Researcher: The target is the uncharacterized Archaeoglobus fulgidus protein AF_1052: HSYTSVSGNLNEKVETDIEIIFVKVTGDATKVNVYFWVKNTGSTRLDADLVRMSDIFFTSSTTYLHFTGSDTGVTFTIENGDGDEYWERGETLKVAVENIDANQMPQDEYLLTFVLYNGVRANDYFSW

The starting nanobody is: QVQLVESGGGLVQPGGSLRLSCAASGRSSDGFTLDNMAWFRQAPGQGLEAVATINSYGDKIYYADSVKGRFTISRDNSKNTLYLQMNSLRAEDTAVYYCAAKNRKEFGKYYWGQGTLVTVSS

Predicted structure:
Amino acid sequence: HSYTSVSGNLNEKVETDIEIIFVKVTGDATKVNVYFWVKNTGSTRLDADLVRMSDIFFTSSTTYLHFTGSDTGVTFTIENGDGDEYWERGETLKVAVENIDANQMPQDEYLLTFVLYNGVRANDYFSW
Amino acid sequence: QVQLVESGGGLVQPGGSLRLSCAASGRSSDGFTLDNMAWFRQAPGQGLEAVATINSYGDKIYYADSVKGRFTISRDNSKNTLYLQMNSLRAEDTAVYYCAAKNRKEFGKYYWGQGTLVTVSS
């Protein structure tokens, strides 16, 4: 934990807050899709290009999956924004992680962890 | 298991009003408590859009910009029922509307309804 790296982003992190508000899972014997909606509940707006570099984790007792915005099947959509440049306070971010190989994601209870580029995170559980 | 059933959809002219309801049912109602609830919609050829959300206490409400001032979300926790009052309807509000709810007792469990069709047409 470098104090220098924390202090370099302190104001943005203090002003950032996010909440996973809903999770939807679809799929079959071959593919799994996970969709979740994140609300910007903080006081600052976030650069959309940086948001697209955020990390997504699905973890269970037997499974560890990690996705980023550069992975095939991962998309980030800011709902209600006319400007695609920012994720504003009160706006909802839709995150889709599609076409996950079902053999790599067995039915289980998962912890979803969403980690923004600035280290702010939100967690929720879902079942598949 | 909890089931969510939407009702109140139909055909309406532009400028008209509809009220959607979403009733939670299933095992004994004393055996579950719903947390955040929401209305989503899906127009033909589009993905799901979050229309409005409301927390369990009713003091945190969000609306999509496209519906602010026209739609009102509310809930009656004694009946486990969610409502959406839709006024000043426009053609672009045409969609299947879905009710969604988070389960308080089973953290991370979410429920989704089957949807109700709203068509706004002259």

Where do they meet?

Modeller: On a surface made mostly of strands. Binder Phe40, Leu48 and Trp112 cover the patch around target Phe22, Lys24 and Trp37, while CDR3 reaches target Asp124 and Tyr125. Numbering is sequential along each chain, with no antibody scheme. Every structure and outcome here is computed rather than measured.

Researcher: With that design as the template, what does Asn36Phe + Lys102Tyr + Lys109His do?

Modeller: Predicted binding is far weaker. In the template, CDR1's Asn36 touches target Phe22, and CDR3's Lys102 forms a salt bridge with target Asp124. Tyrosine lacks that charge, a plausible cost, but the variant cannot be placed reliably.

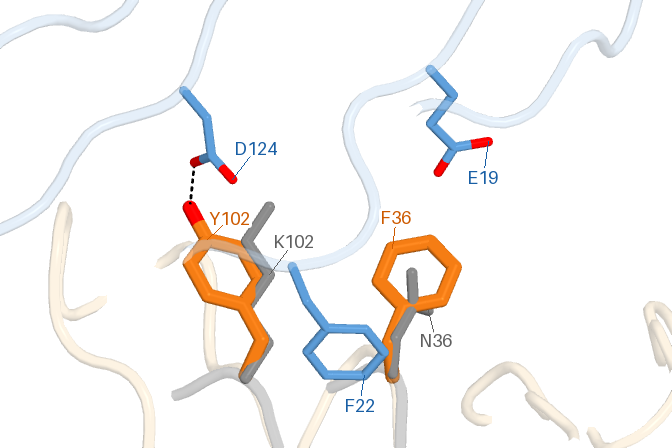
Lys102Tyr + Asn36Phe, old side chains gray and new orange, with target Glu19, Phe22 and Asp124 in blue. Throughout, dashed lines are the polar contacts of just the one model drawn; the description keeps to bonds found in a majority of the models.

Researcher: And Met37Ile + Ala101Met + Lys102Tyr + Lys109Leu?

Modeller: The calculation strongly disfavors it, leaving the pose uncertain. Lys102's charge again disappears. Binder Met37 and Ala101 only graze target Phe22, and Lys109 has no steady partner.

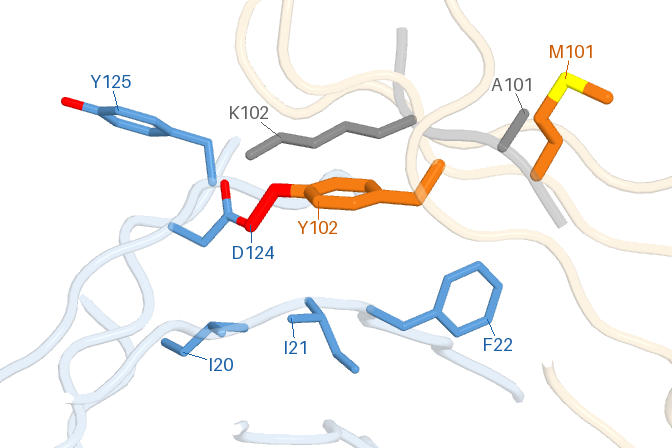
Lys102Tyr + Ala101Met with target Phe22, Asp124 and Tyr125.

Researcher: What about Ser29Phe + Lys60Tyr + Lys102Ala?

Modeller: Predicted binding is weaker, with no dependable pose. Of these binder residues, only Lys102 holds the target in the template, so its lost salt bridge is the likeliest cause.

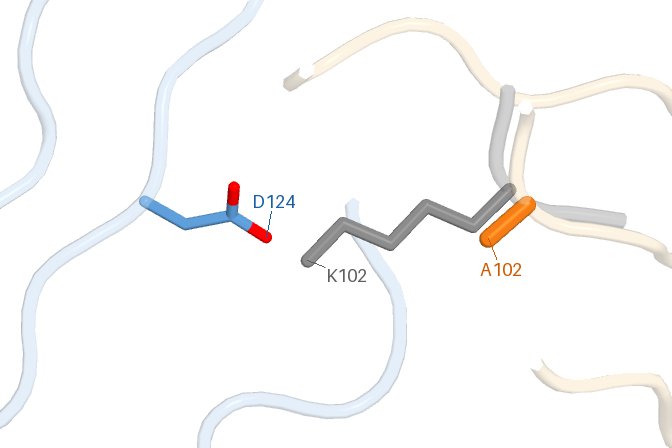
Lys102Ala with target Asp124.

Researcher: How does Asp35Arg + Lys60Tyr + Tyr110Ser fare?

Modeller: Predicted binding is far stronger, and this becomes the template. Two idle binder positions engage: Arg35 in CDR1 pairs with target Glu19, which aspartate would tend to repel, and Tyr60 in CDR2 lies against target Lys39 and hydrogen-bonds to it. Ser110 trades tyrosine's bond to target Asp124 for one to the backbone of target Val23. Its smaller size may let CDR3 settle closer, since Lys102 now bonds to target Ile20's backbone. No single change can be credited.

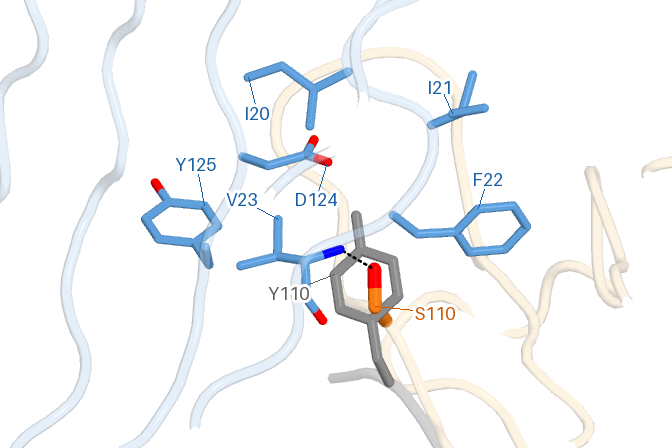
Tyr110Ser with target Phe22, Val23 and Asp124.

Researcher: What comes of Tyr60Lys + Phe107Pro?

Modeller: It is slightly disfavored by the calculation. Binder position 60 loses target Lys39, perhaps through charge repulsion. In CDR3, proline keeps phenylalanine's contacts with target Leu111 and Tyr125 but, lacking an amide hydrogen, is poorly suited to strand pairing, and the backbone bond with target Asn123 goes.

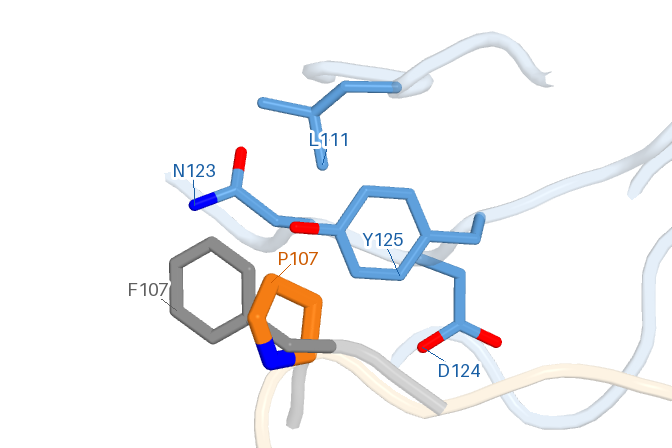
Phe107Pro with target Leu111, Asn123 and Tyr125.

Researcher: And Gly31Ser + Lys105Leu + Phe107Lys + Ser110Asn?

Modeller: Modelled binding is much weaker, and the new contacts are uncertain. Leucine cannot keep Lys105's salt bridge to target Asp17, lysine replaces the ring beside target Leu111, and asparagine may fit poorly at target Val23.

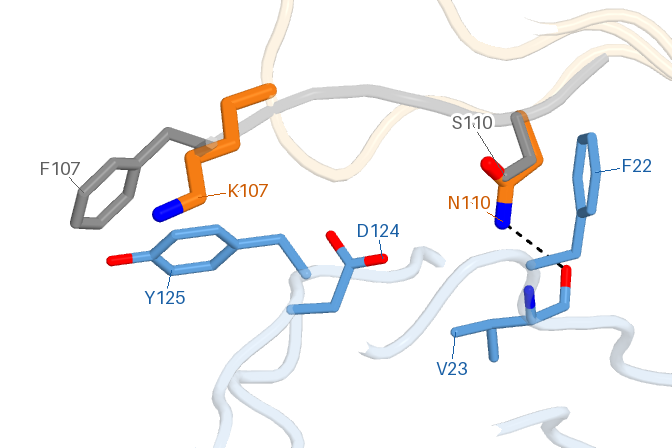
Phe107Lys + Ser110Asn with target Val23 and Tyr125, the old binder overlaid on the new pose.

Researcher: What does Lys102His + Lys105Arg + Phe107Ser give?

Modeller: Far weaker predicted binding, without a trustworthy pose. Arginine preserves the charge at 105, so I suspect the mostly neutral histidine facing target Asp124, or serine's lack of nonpolar bulk.

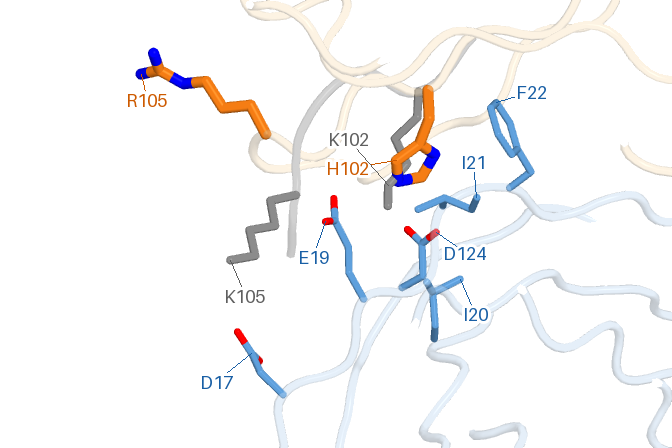
Lys102His + Lys105Arg with target Asp17, Glu19 and Asp124.

Researcher: And the round with Arg35Asp + Tyr57Ala + Ser110Tyr?

Modeller: The calculation heavily disfavors it and settles on no clear pose. Binder Tyr57 has no steady contact, but the reversions remove the charge partner of target Glu19 and restore bulk beside target Val23. Keeping Tyr60 is not enough.

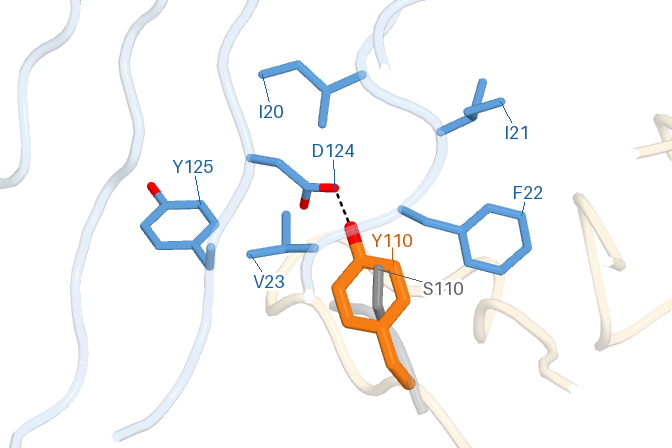
Ser110Tyr with target Phe22, Val23 and Asp124.

Researcher: What about Asp30Gly + Asn55Ser + Ser56Trp + Lys109Arg?

Modeller: Predicted binding is stronger, making this the template. Binder Arg109 keeps lysine's hydrogen bond to target Ser127, adds a salt bridge with target Glu109 and rests against target Tyr125, as suits its broad, flat charged group. That may outweigh hydrogen bonds lost to target Lys39, Asn80 and Asp124. The other changed residues make no steady contact, though indirect effects are possible.

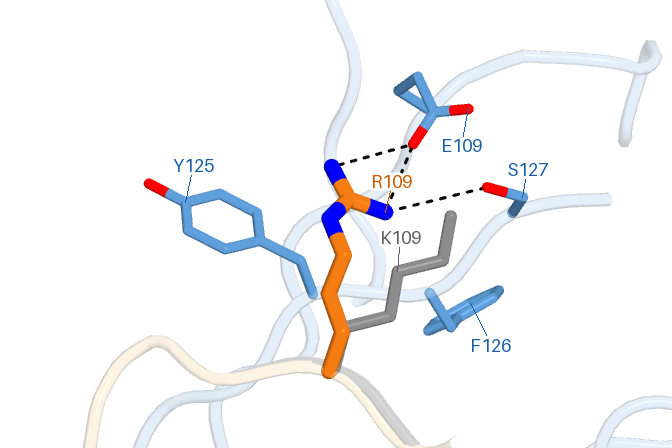
Lys109Arg with target Glu109, Tyr125 and Ser127.

Researcher: How about Phe107Pro + Arg109Lys?

Modeller: Binding is predicted to be far weaker, and the binder's placement is unclear. Proline alongside Lys109 costs little in the earlier round. Giving up arginine's contacts may widen the gap here, but the contacts do not fully explain it.

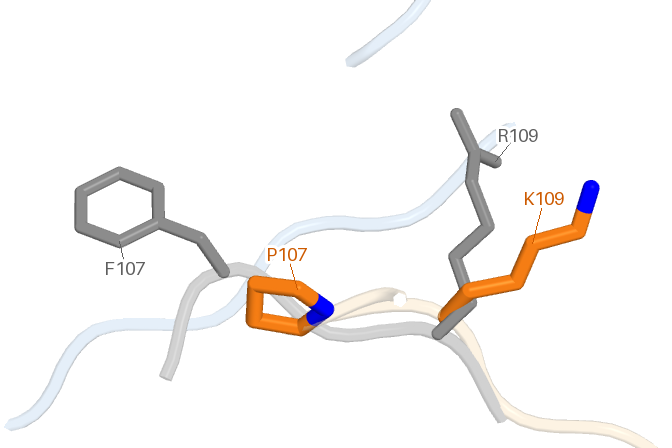
Phe107Pro + Arg109Lys, the old binder overlaid on the new pose.

Researcher: And Tyr60Lys + Phe107Gly + Arg109Lys + Ser110Tyr?

Modeller: It is strongly disfavored by the calculation, with no reliable pose. The rings touching target Lys39 and Leu111 vanish, as do binder Arg109 and the compact Ser110; any could matter.

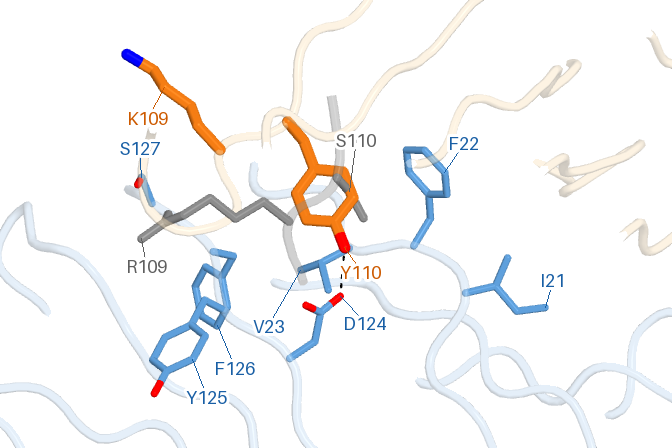
Ser110Tyr + Arg109Lys with target Val23, Tyr125 and Ser127.

Researcher: What happens with Lys102Ala + Lys105Ser + Phe107Arg?

Modeller: Predicted binding is much weaker. Ala102 loses the bonds to target Asp124 and Ile20, and Ser105 leaves target Glu19. Arg107 abandons phenylalanine's contacts for target Glu109, while binder Arg109 loses that partner and Gly108 its backbone bonds. New salt bridges, including binder Arg104 to target Glu19, apparently cannot compensate.

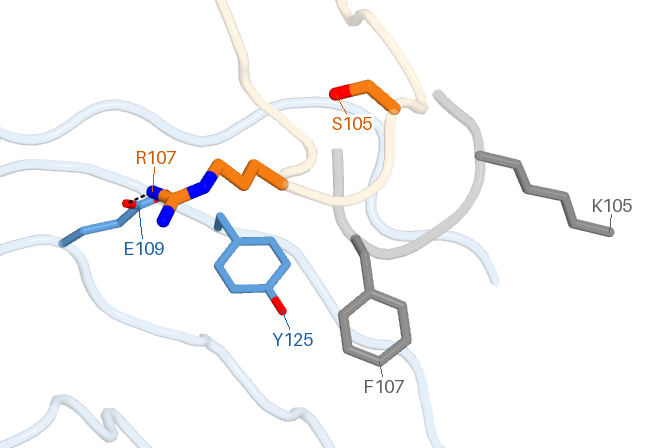
Phe107Arg + Lys105Ser with target Glu109 and Tyr125, the old binder overlaid on the new pose.

Researcher: And Leu34Ile + Asn36Tyr?

Modeller: The calculation slightly favors it, and it becomes the template. Tyr36 keeps asparagine's hydrogen bond to target Glu19, and its ring adds contact with target Ile21 and Phe22. That may explain the gain, since Ile34, like leucine, has no steady partner, but neither change appears alone.

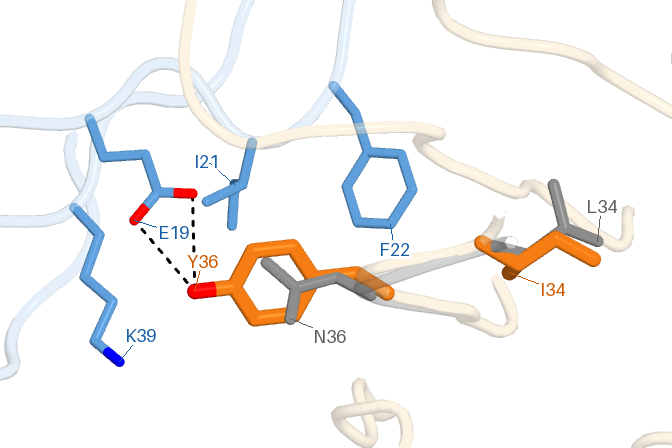
Asn36Tyr + Leu34Ile with target Glu19, Ile21 and Phe22.

Researcher: How does Tyr60Lys + Phe107Lys + Ser110Asn compare?

Modeller: Computed binding is far weaker, and the pose is unresolved. Lys60 may repel target Lys39, Lys107 brings charge where phenylalanine meets target Leu111 and Tyr125, and asparagine may be too large to copy serine's bond to target Val23.

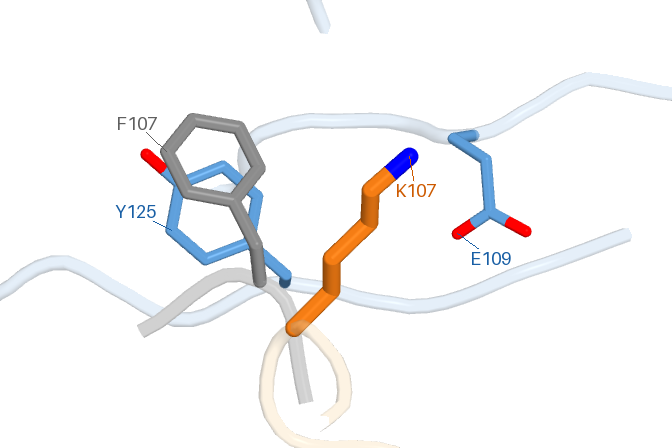
Phe107Lys with target Glu109 and Tyr125, the old binder overlaid on the new pose.

Researcher: What does Arg35Lys + Tyr62Gln + Lys105Arg do?

Modeller: Predicted binding is weaker. Lys35 still pairs with target Glu19, but Arg105 loses lysine's bridge to target Asp17. In CDR2, Gln62 leaves target Asn80 for target Gly90's backbone, and binder Tyr63 and Asp65 lose their bonds to Asn80. Conserving charge seems insufficient.

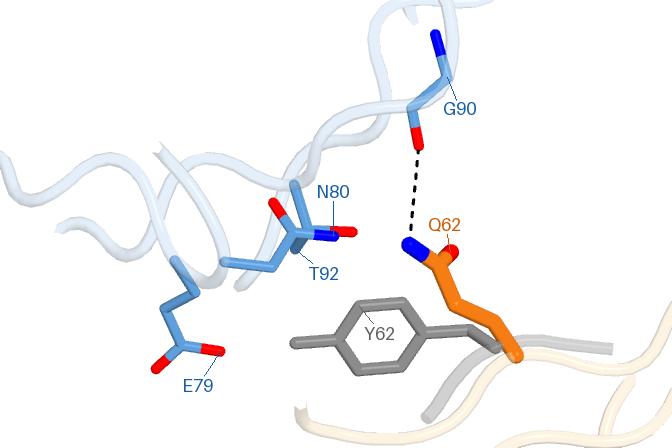
Tyr62Gln with target Asn80 and Gly90.

Researcher: Which design comes out best?

Modeller: The template from the Leu34Ile + Asn36Tyr round, with a confidently modelled interface and far stronger predicted binding than the start: QVQLVESGGGLVQPGGSLRLSCAASGRSSGGFTIRYMAWFRQAPGQGLEAVATISWYGDYIYYADSVKGRFTISRDNSKNTLYLQMNSLRAEDTAVYYCAAKNRKEFGRSYWGQGTLVTVSS

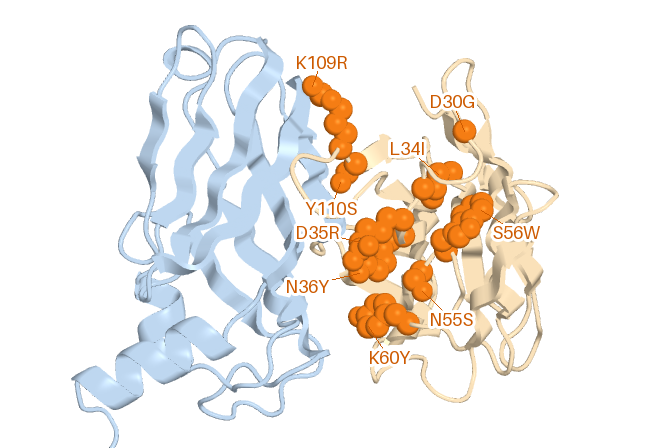
The final complex, target pale blue and binder pale orange, with side chains that differ from the start as orange spheres.

Researcher: So what does this target want from a binder?

Modeller: The predictions favor covering target Phe22 and Trp37 with aromatic and nonpolar residues, here binder Tyr36, Phe40, Leu48 and Trp112, with Tyr60 and Tyr62 against target Lys39 and Asn80. They favor positive charges facing the acids: binder Arg35, Lys102, Lys105 and Arg109 meet target Glu19, Asp124, Asp17 and Glu109 respectively. In CDR3 they prefer Phe107 and Gly108 paired along the target's Asn123 to Tyr125 strand, and a small serine at 110. Changes come in groups, so individual roles are inferred, but the calculations argue against losing binder Lys102, an acid at 35, lysine at 60, a charged or tiny residue or proline at 107, and bulk at 110.